User: The target is 5-carboxymethyl-2-hydroxymuconate isomerase from Alphaproteobacteria.

Target sequence: MPHMVISYSKALAEKIDIQQLTQAIWDSADKTGLFTPQAIKVRAFPVEHYVTANTDQPFVHVDAKLFEGRTVEQKQSMLSGYFDVIANLVADDVSISVEAIELAKSNYLKR

Starting nanobody, numbered sequentially along the chain: DVQLVESGGGLVQPGGSLRLSCAASESILEFYSMAWYRQGPGEQRELVAVINQYGDIKYADSVKGRFTISRDNAKNMVYLLMSNLRPEDTAVYYCNRRSIGPWGQGTQVTVSS

Folding the sequences together gives this model.
Amino acid sequence: MPHMVISYSKALAEKIDIQQLTQAIWDSADKTGLFTPQAIKVRAFPVEHYVTANTDQPFVHVDAKLFEGRTVEQKQSMLSGYFDVIANLVADDVSISVEAIELAKSNYLKR
Amino acid sequence: DVQLVESGGGLVQPGGSLRLSCAASESILEFYSMAWYRQGPGEQRELVAVINQYGDIKYADSVKGRFTISRDNAKNMVYLLMSNLRPEDTAVYYCNRRSIGPWGQGTQVTVSS
């Protein structure tokens, strides 16, 4: 843990390098100092069918999954970092949202 | 929910300098990327400079080498030092958390002989 799951409008891949985006989110997560680097996982899913503000406005959304126990300030700083790296890569008309999703350690296993 | 107040604008001659200030109503600016924008008459608002919470900085090409963004987290302040001002820098200047929150009133900068 953590996992950052990126959803993005499919056509956005014609404008930006999605692998670069996943790496930028990984780097931002590592820079927080909240996580062991070996535990950080980032992946992106293209979305073909969507409505954004009753239009087809392009978007990027990040679900940032992490264990409980961080402060509000730590989570806000983490989310601001993700927002910033996305904003540096996409056009101004792209909708950006990021959210923190906390879970208990008892609800997670990994190998 | 966070209010941002810009100040330090004014009338200045070409080649002159100004320092703009951005104050927040709450002591949380240190956790966010902060940016300066400007909007000239009849124009769209454009990004001028960004400073993230780690101190990394990015400038619009039109202001590189002339403008300096900085932050003072202890004072909850963000600054824009503008040097070698040109008439095309005339605009209302705004600070914001990368367009996330509400916009302040801005501060007018006018560069004229």

Expert: All structures and binding effects here are predicted by computation rather than measured.

User: Can I order S33W/I100L without worrying about losing binding?

Expert: No, predicted binding drops sharply. In the starting binder, S33 in CDR1 hydrogen-bonds to target D84 and, through its backbone, to target S80, while I100 in CDR3 rests against target F83. The variant has no reliable placement. Tryptophan may be too large for the serine's space, but either swap could be responsible. The starting design remains the parent.

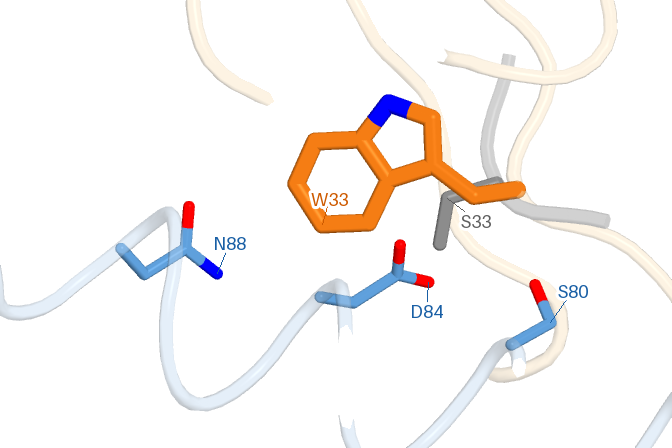
S33W beside target S80, D84 and N88, with the old side chain gray, the new one orange and target residues blue. Throughout, dashed lines are the polar contacts of just the one model drawn; some don't hold up in repeat predictions, and the text doesn't count them.

User: Is F31Q/N52R a favourable change for binding?

Expert: No, it is predicted to be strongly unfavourable. Binder F31 lies against target E73 and S77, and binder N52 grazes target D84. With both swapped, no convincing binding mode emerges. Glutamine gives up a hydrophobic surface, and arginine may be too long to fit, even though its charge complements D84.

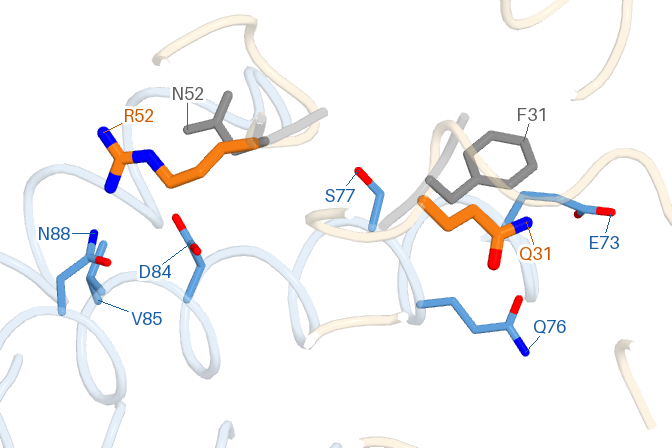
F31Q/N52R laid onto the parent's pose, near target E73, S77 and D84.

User: How should D56Y be ranked against the parent?

Expert: Far below it in predicted binding. Binder D56 in CDR2 forms a salt bridge with target K31. Tyrosine replaces that negative charge with a bulky ring, and the binder's position becomes uncertain. Since this is a lone swap, it suggests that the charge pair matters.

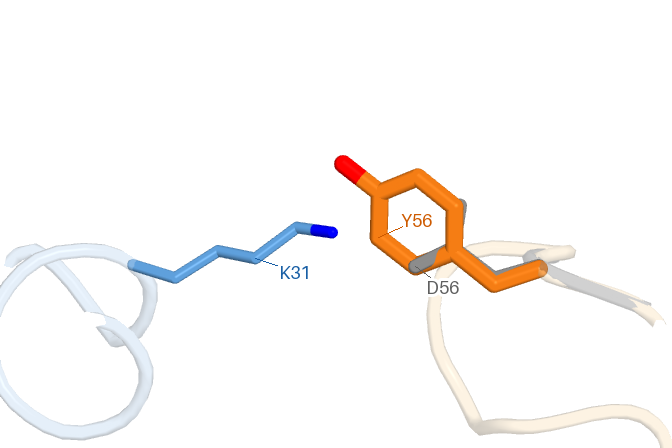
D56Y laid onto the parent's pose, beside target K31.

User: Say what Y54H does to the interaction with the target.

Expert: It loosens the modelled interaction. Binder Y54 leans on target K31, whereas the histidine variant cannot be placed with confidence. The smaller, more polar ring probably covers the lysine's hydrocarbon stem less well.

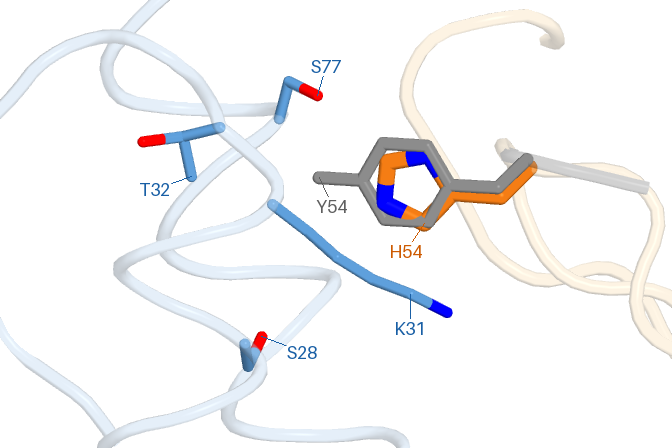
Y54H with target S28, K31, T32 and S77.

User: Can I order S33N/D56Y and expect to keep binding?

Expert: No, binding is expected to fall steeply. The swaps alter the binder's partners for target D84 and K31, and no dependable pose remains. D56Y is very damaging by itself, so this step says little about asparagine at position 33.

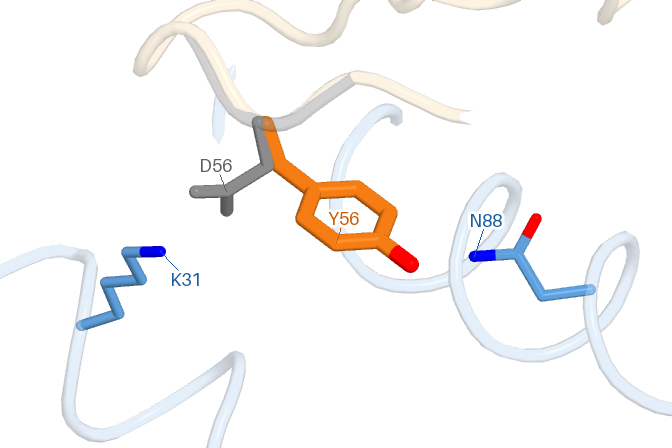
D56Y from the double variant, laid onto the parent's pose near target K31 and N88.

User: Could you say whether F31L is a favourable change?

Expert: Yes, it is predicted to be favourable, and this variant becomes the parent. Binder L31 sits against target E73 and S77, just as the phenylalanine does, so the contacts do not explain the gain. A smaller, branched hydrophobic side chain may simply fit this helical surface better.

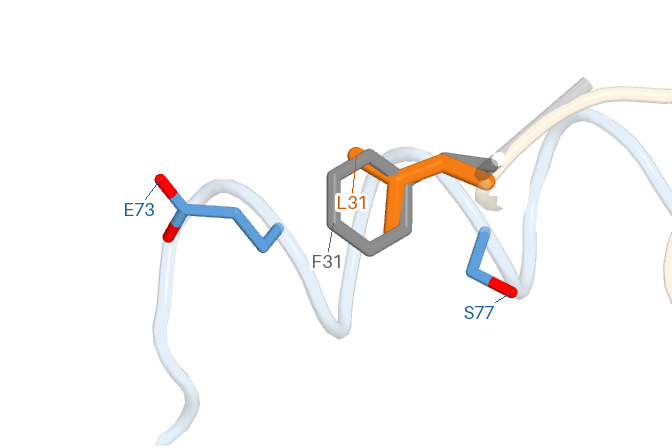
F31L beside target E73 and S77.

User: Where does V50D/Y54A rank against the parent?

Expert: Far below it, by prediction. Binder V50 only brushes target D84, while binder Y54 covers target K31. The variant lacks a trustworthy pose. Alanine removes the ring, and the new aspartate may repel D84, but this step cannot separate the two effects.

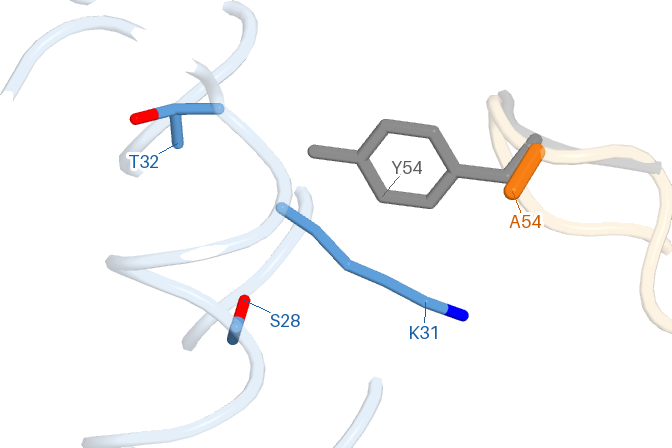
Y54A laid onto the parent's pose, near target S28, K31 and T32.

User: Say what R98Y/I100P does to the interaction.

Expert: It greatly loosens the predicted interaction. Binder R98 lies along target F83, forms a salt bridge with target D84 and hydrogen-bonds to target N88. Binder I100 also touches F83. After the swaps, the arrangement is unresolved. Tyrosine cannot supply the positive charge, and proline may distort CDR3.

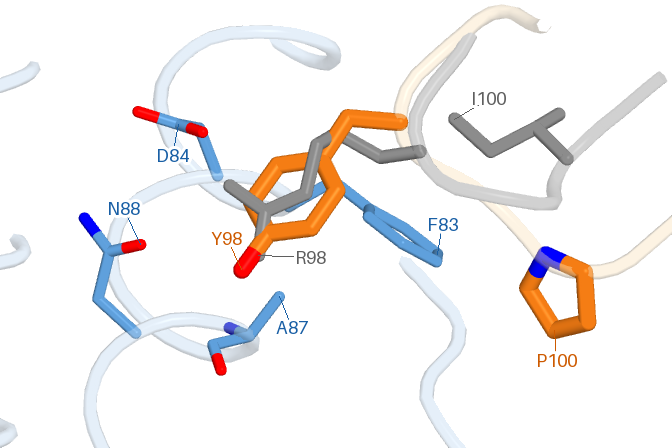
R98Y/I100P laid onto the parent's pose, with target F83, D84, A87 and N88.

User: Can I order E30R/V50T without risking binding?

Expert: Yes, binding is expected to improve, and both swaps enter the parent. Binder E30 has no stable target contact, but R30 forms a salt bridge with target E73. At binder position 50, threonine gives up valine's faint touch on target D84. Elsewhere, binder Q53 gains a hydrogen bond to target S77 and binder K58 settles against target N88, while binder Y32 loses a hydrogen bond to target Q76. Replacing a like charge with an opposite one near E73 is a plausible cause, though neither swap is tried alone.

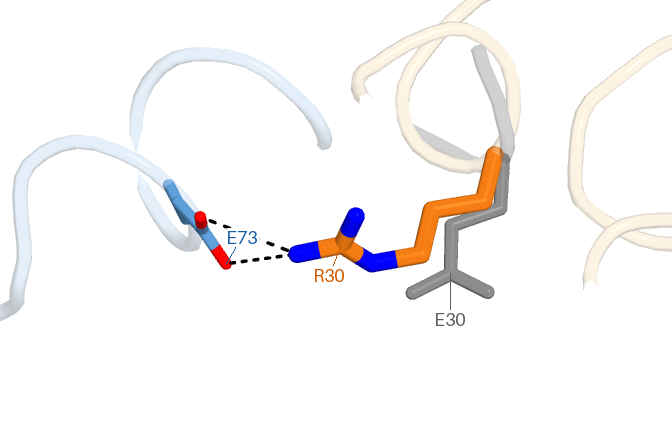
E30R beside target E73.

User: Is Y32S favourable for binding?

Expert: No, it is computed to be unfavourable. The ring of binder Y32 rests on target S80, which the short serine hardly reaches. Binder L31 gains a backbone hydrogen bond to S80, but binder Q53 loses its recently gained bond to target S77. The ring's coverage of the helix seems worth keeping.

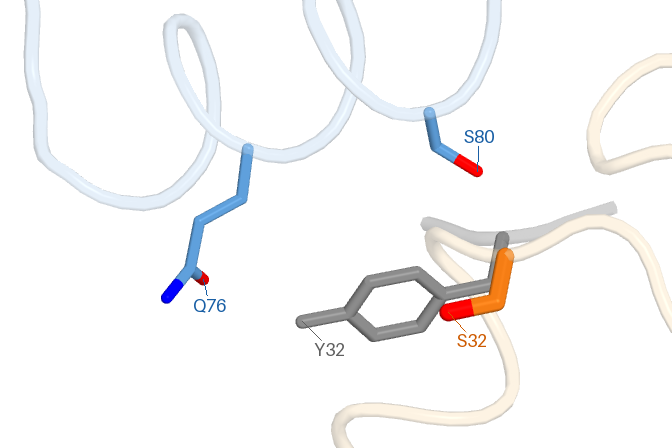
Y32S with target Q76 and S80.

User: How does L31F rank against the parent?

Expert: Below it in predicted binding. Restoring phenylalanine leaves the same partners, target E73 and S77, so again the contacts offer no explanation. The preference for leucine does hold with binder R30 and T50 in place, and L31 stays.

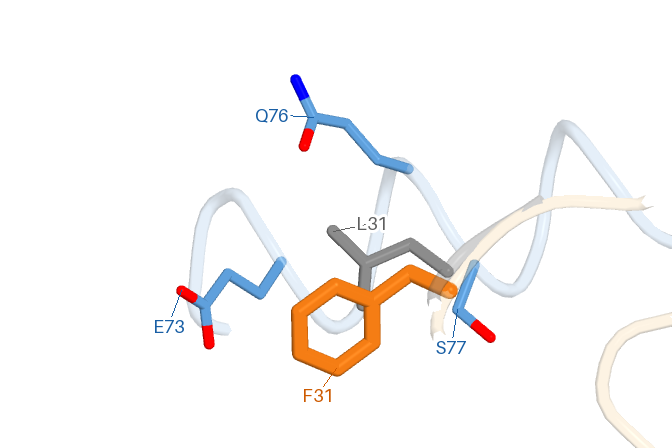
L31F near target E73, Q76 and S77.

User: Say what Y54F/R98Y does to the interaction.

Expert: It loosens the modelled interaction severely. Binder Y54, which lies on target K31, loses only its hydroxyl, while binder position 98 loses the charge that pairs with target D84. No clear pose results. Both steps containing R98Y fare very poorly, which casts suspicion on it without clearing Y54F.

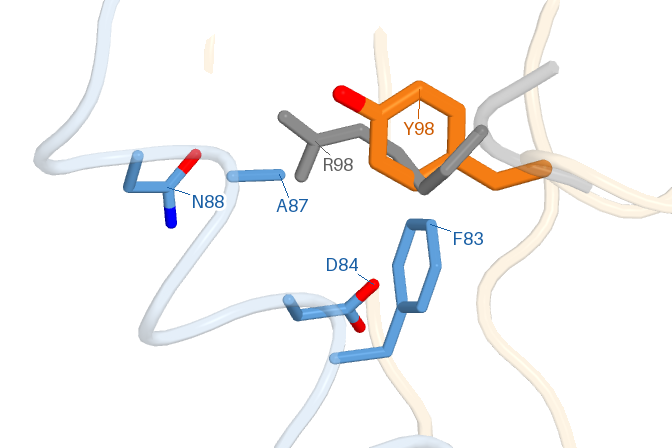
R98Y with target F83, D84, A87 and N88.

User: Can I order L31N/Y54Q without worrying about binding?

Expert: No, a large drop is predicted. Polar amides replace both the leucine against target E73 and S77 and the tyrosine against target K31, and the binder finds no well-defined position. Both sites may depend on nonpolar surface, even though their target partners are polar or charged.

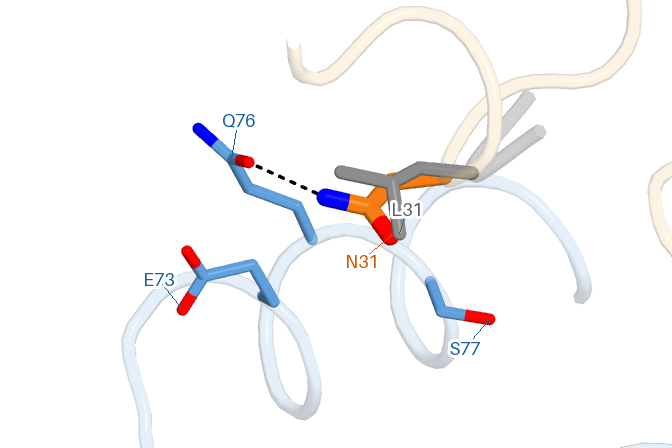
L31N near target E73, Q76 and S77.

User: Would L31K be a favourable change?

Expert: No, the prediction is strongly unfavourable. A lysine on the binder might seem a natural partner for target E73, yet leucine's contacts with E73 and S77 give way to an unreliable pose. This position appears to need hydrophobic fit more than complementary charge.

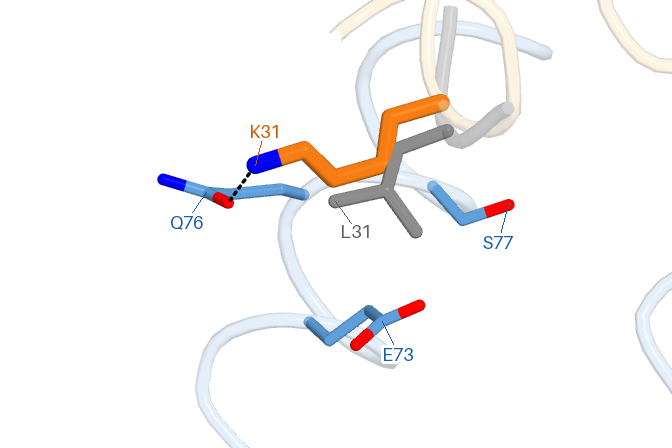
L31K beside target E73, Q76 and S77.

User: How should L31F/Q53L be ranked against the parent?

Expert: Far below it in computed binding. Binder Q53 hydrogen-bonds to both the backbone and side chain of target S77, whereas L53 merely rests against that serine. Binder F31 still touches target E73 and S77 and adds a backbone hydrogen bond to target S80, but binder Y32 loses its packing there. L31F alone costs less on this parent, so the missing glutamine bonds probably deepen the loss.

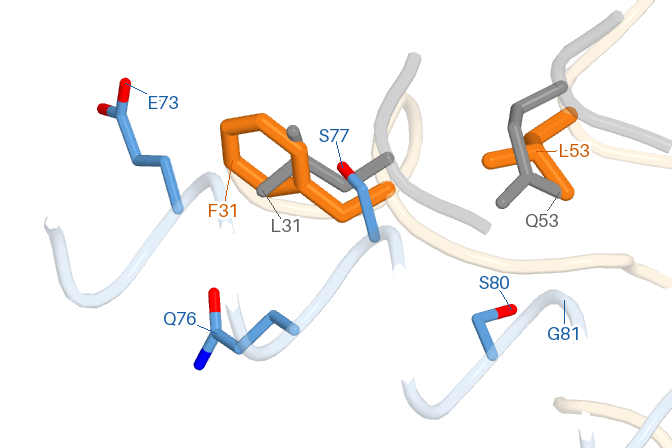
L31F/Q53L with target E73, Q76, S77, S80 and G81.

User: Say what R30H/S33A does to the interaction.

Expert: It tightens the predicted interaction, and both swaps are kept. Binder H30 makes no lasting target contact, so the salt bridge to target E73 disappears. Binder A33 loses serine's hydrogen bond to target D84, but still nestles against it and keeps the backbone bond to target S80. Meanwhile, binder L31 gains a backbone hydrogen bond to target S77, and binder Y32 regains its bond to target Q76. CDR1 may seat better as a whole, although neither swap can take sole credit.

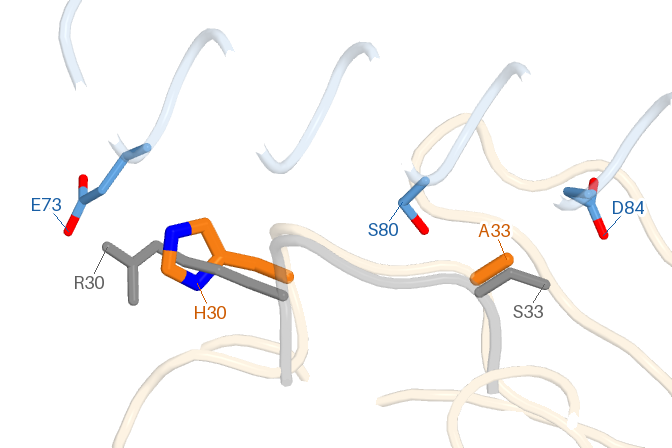
R30H/S33A with target E73, S80 and D84.

User: Which design is best overall, and what does this target want from a binder?

Expert: The best carries E30H/F31L/S33A/V50T relative to the start. It is predicted to bind far better, with a confidently modelled interface.

Final sequence: DVQLVESGGGLVQPGGSLRLSCAASESILHLYAMAWYRQGPGEQRELVATINQYGDIKYADSVKGRFTISRDNAKNMVYLLMSNLRPEDTAVYYCNRRSIGPWGQGTQVTVSS

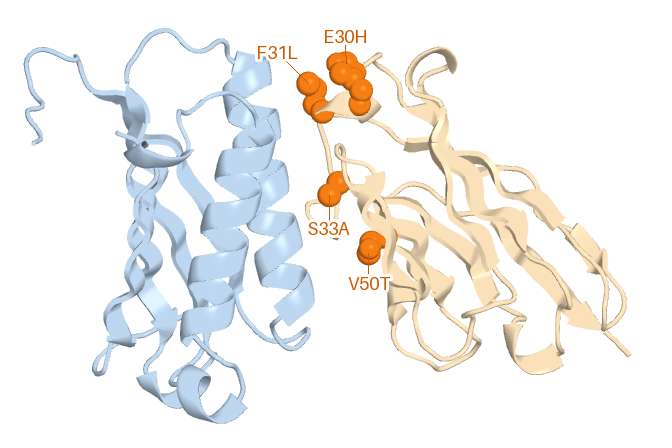
The whole final complex, with the target pale blue, the binder pale orange and side chains that differ from the start as orange spheres.

The predictions favour a CDR1 that fits closely against the target's helical surface. That means leucine at binder position 31 against target E73 and S77, tyrosine at 32 against target Q76 and S80, and a small residue at 33, whose backbone bonds to S80. A salt bridge from binder position 30 appears dispensable.

In CDR2, they favour glutamine at 53 to hydrogen-bond with target S77, tyrosine at 54 over target K31 and T32, and aspartate at 56 to pair with that lysine. Binder N52 also bonds to target D84, and binder K58 touches target N88. In CDR3, they favour keeping the positive R98 beside target F83, D84 and N88, and the hydrophobic I100 on F83, though these two are only changed in paired swaps.

The predictions argue against lysine or phenylalanine at binder position 31, smaller polar residues at 32 or 54, and giving up the hydrogen bonds at 53 or the charge at 56. On weaker evidence from paired swaps, they also discourage amides at 31, bulk at 33 or 52, an acid at 50 and proline at 100.